The surface this nanobody covers is a patch of helices and an adjoining loop on an antibiotic biosynthesis monooxygenase from Mucilaginibacter. The helices present several hydrophobic side chains, while the loop carries two arginines and an aspartate. Nothing here has been measured: every structure and outcome is a computed prediction.

Target: MSISVVASLECRRDAGNVLSAELRKLVIASQKEDGCINCQVYQSQDQPSHFFIEEEWADDAMLKKHRQTRHYKYFTHILPALLNHPADVKVHKRLN

Starting nanobody: EVQLVESGGGLVQAGGSLRLSCVASGITLSNKLLAWYRQPPGNERDWVATISDERTFYADSVKGRFTVSRDNAKNTLYLQMNSLEPEDTATYYCWDVSRNIWGQGTLVTVSS

Predicted structure:
């Protein structure tokens, strides 16, 4: 029923502080949306240029609404200067 | 006072060229991760080009037509735009990514 989204990001040199700040803004705004069950972001301790986003949405309709928000569109459109390559985004059904 | 100020925008016919400038004051642009973004009317701000150290990167839509460069002596970031198309119409912003500082933008209008 719920939808899990997992994204992996690798930032460019000198982009880590900005990416971290933008991820925190994205999380705060996303947590206020209807249908957001969970949204968390992580930075790898061993590889500080690597970041990971974990989201859970009540259903596909709520995920689609999320992707139409101003905060989501802003975030996804500013990313390319921050990343070494496009983000790896995967959508899953939760099994437990 | 820290500022980035873009200039060089204007009206140009398709196929023409413009050079945008982004002059920094209160900070030094050398060796910083810097970028150009553009916001077409009614759309999101999209990436155009990045300069990091001595390397440059471009969005597919502008590759081969646009060139980003930095003049450390003038503390200025440039965007040379050639073979302009109507789809290039947008407000262009420079961004000091390292410090998270944006300019106020300069409008480029490309007429068909």
């Amino acid at each position: 029923m719920s939808i899990s989204v997992v994204a992996s990001l690798e930032c460019r040199r000198d982009a880590g502080n900005v990416l971290s700040a933008e991820l925190r803004k994205l999380v705060i705004a996303s947590q206020k949306e209807d249908g957001c069950i969970n949204c968390q972001v992580y930075q790898s301790q061993d590889q500080p240029s690597h970041f990971f986003i974990e989201e859970e949405w009540a259903d596909d309709a709520m995920l689609k609404k999320h992707r139409q928000t101003r905060h989501y569109k802003y975030f996804t459109h500013i990313l390319p200067a921050l990343l070494n390559h496009p983000a790896d985004v995967k959508v899953h059904k939760r099994l437990n | 006072e820290v500022q980035l100020v873009e200039s060089g925008g204007g009206l140009v016919q398709a196929g023409g060229s413009l050079r945008l400038s982004c002059v920094a004051s209160g900070i030094t642009l050398s060796n910083k991760l810097l970028a150009w973004y553009r916001q077409p009317p009614g759309n999101e701000r999209d990436w155009v080009a990045t300069i990091s150290d001595e390397r440059t990167f471009y969005a597919d839509s502008v590759k081969g037509r646009f060139t980003v460069s930095r003049d450390n002596a003038k503390n200025t970031l440039y965007l040379q735009m050639n073979s302009l198309e109507p789809e290039d119409t947008a407000t262009y912003y420079c961004w000091d990514v390292s410090r998270n500082i944006w300019g106020q933008g300069t409008l480029v209008t490309v007429s068909s």

Numbering is sequential along each chain, with no antibody scheme applied. At the start, the binder's framework residues Tyr37, Glu44, Asp46 and Trp47 meet the target between Arg70 and Ala81. Binder CDR1 and CDR2 face the target's loop, Arg12 to Asp14, and CDR3 lies against its helices. Each step changes the binder and is compared with the baseline, the best design so far.

What happens with D53G + S98Y, in CDR2 and CDR3?

Prediction: It comes out far behind, with no reliable pose. Binder Asp53 had a salt bridge to target Arg13, and Ser98 grazed target Asp14. Glycine removes the charge and tyrosine adds bulk, so either could be responsible.

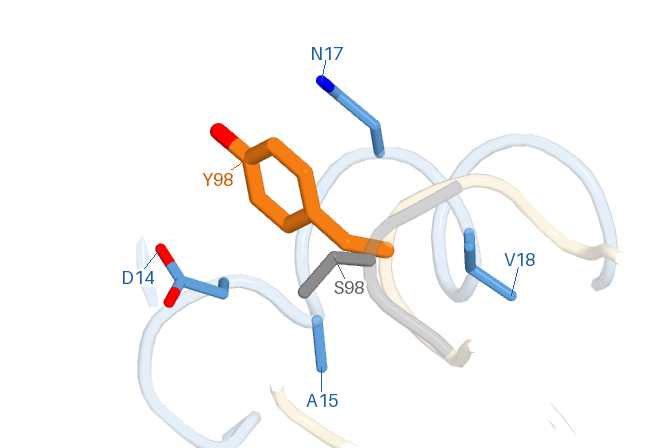
S98Y laid onto the earlier pose near target Asp14, Ala15, Asn17 and Val18, with the old side chain gray, the new orange and the target blue. In every panel, a dashed line is a polar contact in that particular model; the discussion ignores those that don't recur across predictions.

How does S98V fare alone?

Prediction: This step comes out far behind. Replacing the serine beside target Asp14 is enough to leave the pose uncertain. A branched, nonpolar side chain probably suits that carboxylate poorly.

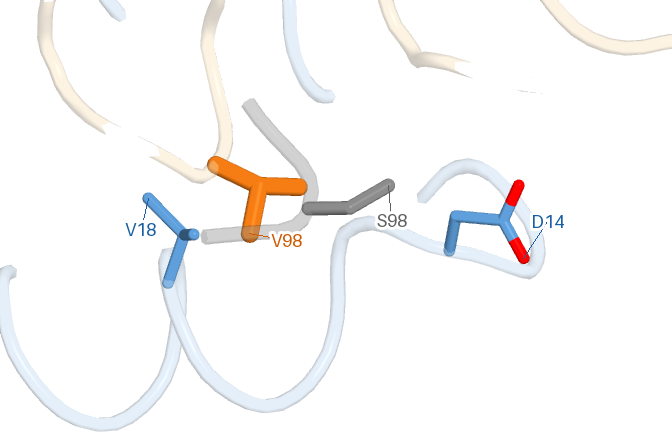
S98V with target Asp14 and Val18.

What about D53N?

Prediction: The design lands far behind, without a dependable pose. Asparagine keeps aspartate's size but lacks its charge, which suggests that the salt bridge to target Arg13 helps anchor the binder.

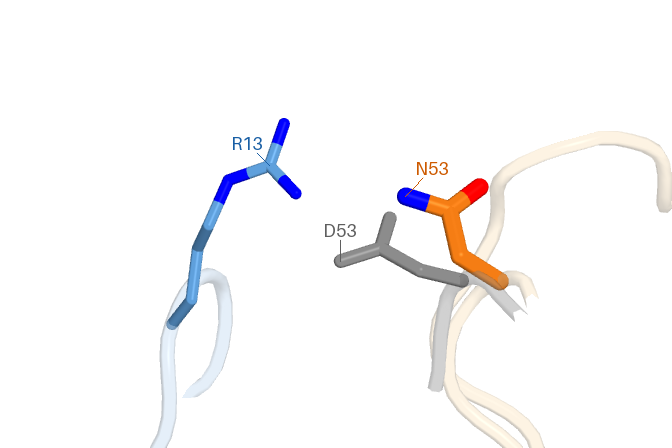
D53N laid onto the earlier pose beside target Arg13.

What does N31R + L33M do in CDR1?

Prediction: The pair comes out far behind, and the binder cannot be placed with confidence. Its Asn31 brushed target Asp14, while Leu33 rested against target Arg12, Asp14 and Ala15. Flexible methionine may fit less snugly, but this step cannot separate the changes.

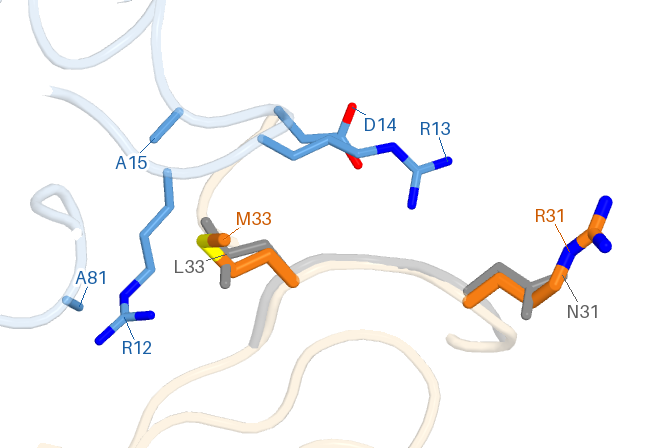
N31R + L33M laid onto the earlier pose near target Arg12 to Ala15 and Ala81.

Where does R55G, in CDR2, leave the design?

Prediction: It comes out ahead and becomes the baseline. Neither arginine nor glycine here keeps steady contact with the target, and binder Glu44 even loses its salt bridge to target Arg70. The contacts do not explain the gain.

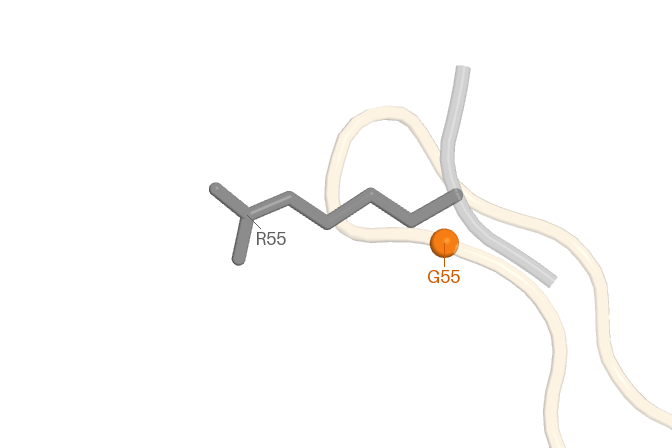
R55G, with no target residue near enough to draw.

How does T50A + D53Q compare?

Prediction: This CDR2 pair comes out far behind, with no trustworthy pose. Binder Thr50 only skimmed target Arg12 and Ala81, whereas Asp53 paired with target Arg13. Neutral glutamine cannot form that salt bridge, making it the likelier cause, as with D53N.

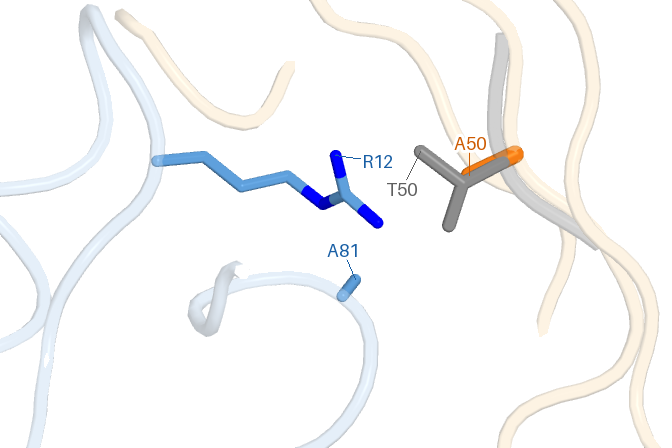
T50A laid onto the earlier pose near target Arg12 and Ala81.

What follows from V97I + R99N, in CDR3?

Prediction: The design comes out ahead, and both changes join the baseline. Binder Val97 lay against target Ala15; isoleucine also reaches Val18, Ala81 and Leu82. Binder Ser98 now sits against target Asp14 and hydrogen-bonds to it, while position 99 has no steady contact before or after. Fuller hydrophobic packing is a plausible reason, though neither change is tested alone.

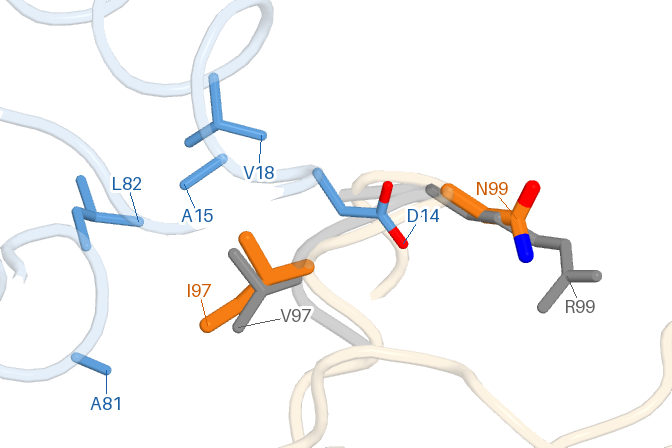
V97I + R99N with target Asp14, Ala15, Val18, Ala81 and Leu82.

Does T50S make a difference?

Prediction: It comes out about level, and the baseline stays. Serine grazes target Ala81 as threonine did, although binder Leu33 loses its packing against target Ala15. Threonine's methyl group seems to contribute little.

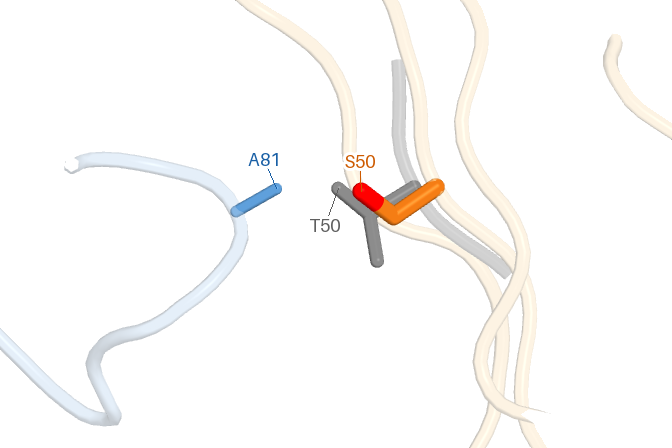
T50S with target Ala81.

And F57H, in CDR2?

Prediction: The two designs finish roughly even, so phenylalanine remains. Its ring lay against target Arg12, which the smaller, more polar histidine only brushes. Close packing here appears dispensable.

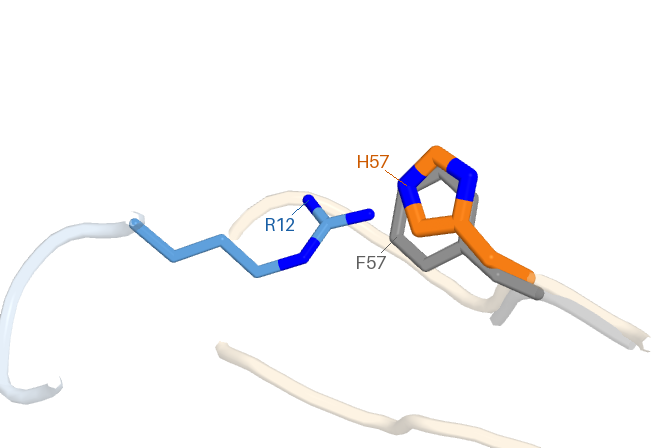
F57H with target Arg12.

What does S98Y do by itself on this baseline?

Prediction: It comes out far behind. Ser98's hydrogen bond to target Asp14 disappears, and tyrosine finds no steady partner. The pose shifts, costing binder Asp53 its salt bridge to target Arg13 and pulling binder Leu33 and Phe57 off target Arg12. The ring probably has no room where serine fits.

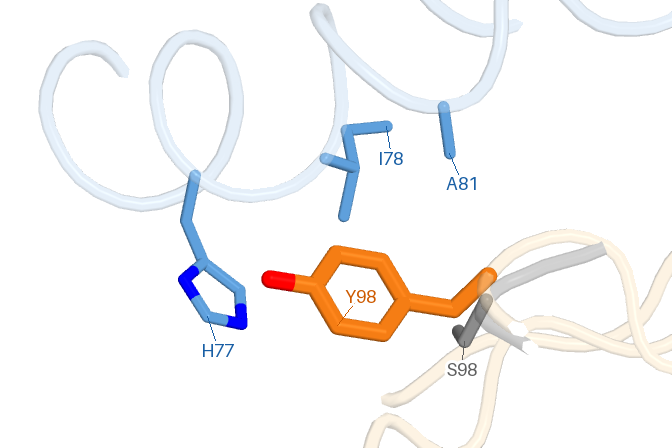
S98Y with the old binder laid onto the new pose, near target His77, Ile78 and Ala81.

How does N31R fare alone?

Prediction: It comes out about level and is not kept. Asparagine's light touch on target Asp14 gives way to a positive charge near target Arg13, apparently tolerated despite the like charges. This casts suspicion on L33M in the earlier pair, though the baseline has since changed.

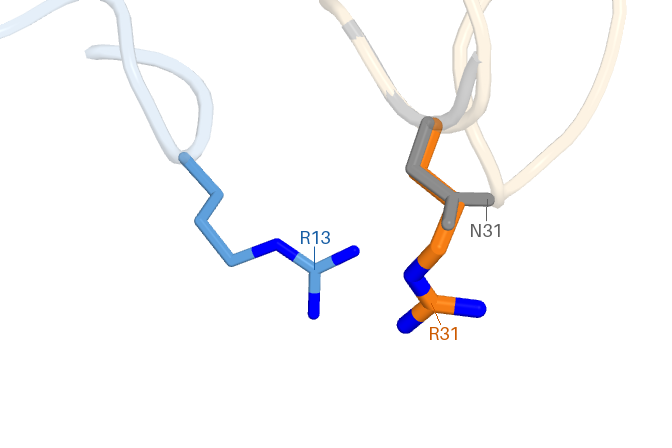
N31R with target Arg13.

What of T50A + E54K, in CDR2?

Prediction: The pair comes out behind. Alanine still skims target Ala81, but binder Tyr37 loses its hydrogen bond to that residue's backbone. Binder Glu54 brushed target Arg12 and Arg13, whereas lysine makes no lasting contact. Reversing the charge beside arginines may be unfavorable, but alanine could share the blame.

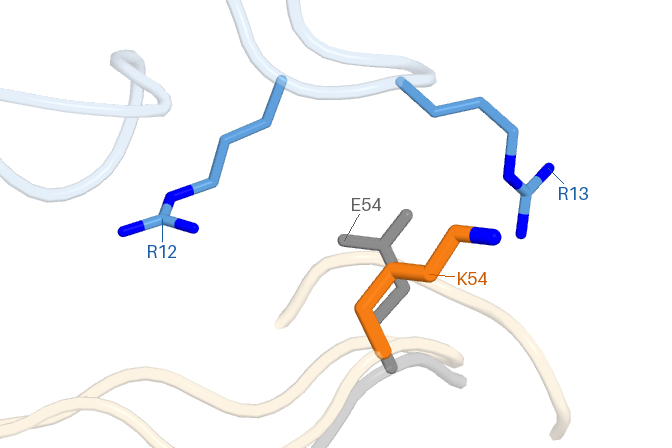
E54K with target Arg12 and Arg13.

What happens with L33N?

Prediction: The design falls far behind, its pose unresolved. Leucine nestled against target Arg12 and Ala15, and polar asparagine offers less hydrophobic surface. Taken with the methionine variant, this suggests that leucine's shape may matter as well as its nonpolar character.

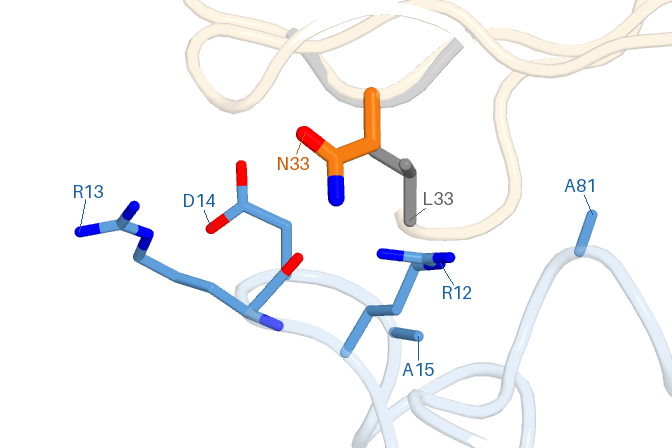
L33N laid onto the earlier pose near target Arg12 to Ala15 and Ala81.

How does N31G + I97L turn out?

Prediction: It comes out far behind, with no credible pose. Binder Asn31 only grazed target Asp14, while Ile97 fitted among target Ala15, Val18, Ala81 and Leu82. Leucine's different branching may spoil that fit, or glycine may loosen CDR1; the pair cannot tell us which.

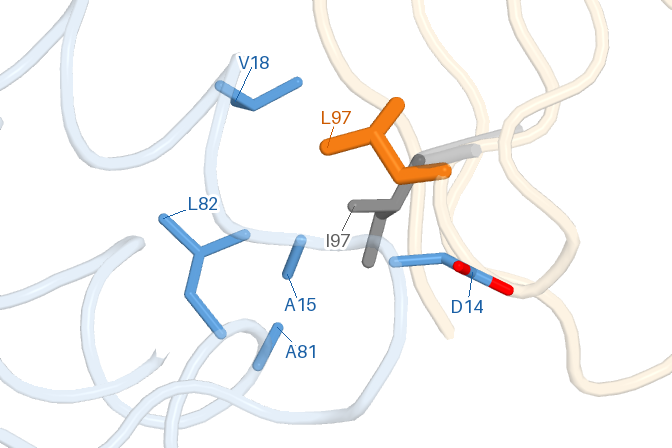
I97L with target Asp14, Ala15, Val18, Ala81 and Leu82.

What comes of F57P + S98G?

Prediction: This design comes out behind. Proline makes only a glancing contact with target Arg12, where phenylalanine lay close, and glycine gives up serine's hydrogen bond to target Asp14. Binder Trp102 gains packing against target Ile78, apparently too little to compensate. The lost hydrogen bond may matter, but proline could also distort the backbone.

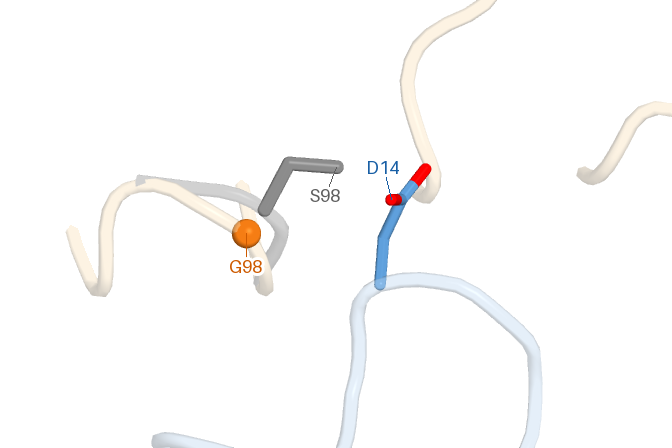
S98G with target Asp14.

Where does K32W, in CDR1, land?

Prediction: It comes out behind the baseline. Lysine lightly touched target Asp14, and tryptophan presses against it. The extra contact may fail to pay because a large, mostly nonpolar ring replaces a positive charge beside a carboxylate.

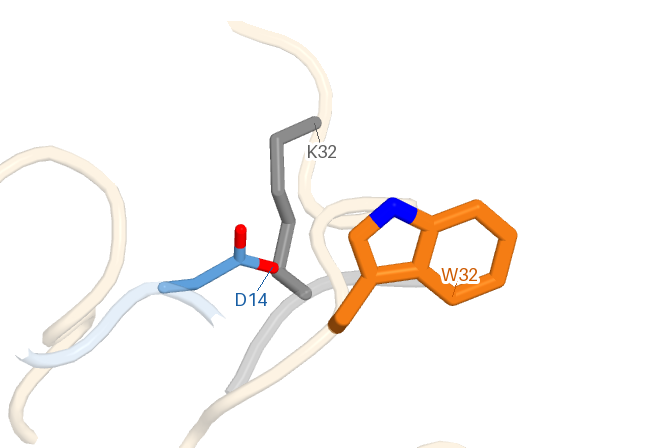
K32W with target Asp14.

The best design overall carries R55G + V97I + R99N. It comes out far ahead of the start in the prediction, with a confidently modelled interface.

Final nanobody: EVQLVESGGGLVQAGGSLRLSCVASGITLSNKLLAWYRQPPGNERDWVATISDEGTFYADSVKGRFTVSRDNAKNTLYLQMNSLEPEDTATYYCWDISNNIWGQGTLVTVSS

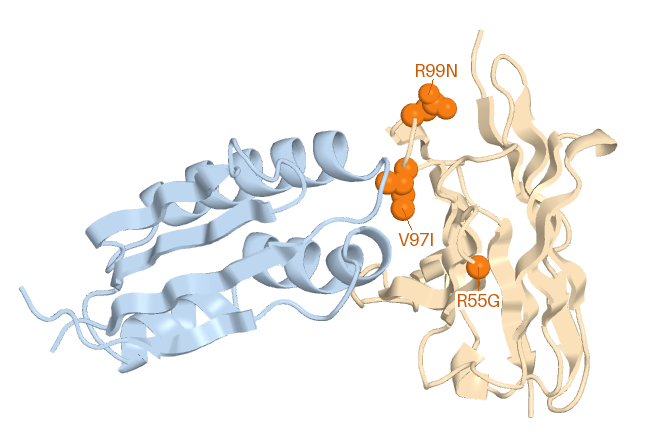
The whole final complex, with the target pale blue, the binder pale orange and side chains that differ from the start as orange spheres.

What, then, does this target want? Along its loop, the predictions favor a negative charge at binder position 53, opposite target Arg13, and a small hydrogen-bonding serine at 98, opposite target Asp14. They favor leucine at 33, against target Arg12 and Ala15, and isoleucine at 97, among the hydrophobic helix residues. Glycine at 55 and asparagine at 99 belong to the best design without steady contacts of their own.

On the helices, binder Tyr37 hydrogen-bonds to the backbone of target Ile78 and Ala81, Trp47 covers target Pro80 and Ala81, and Trp95 meets target Val18, Ile78 and Leu82. These aromatic residues are never varied, so their importance is inferred from contacts alone.

Binder positions 31, 50 and 57 each tolerate the single change tried there. The predictions discourage neutralizing Asp53, putting valine or tyrosine at 98, making position 33 polar, or placing tryptophan at 32.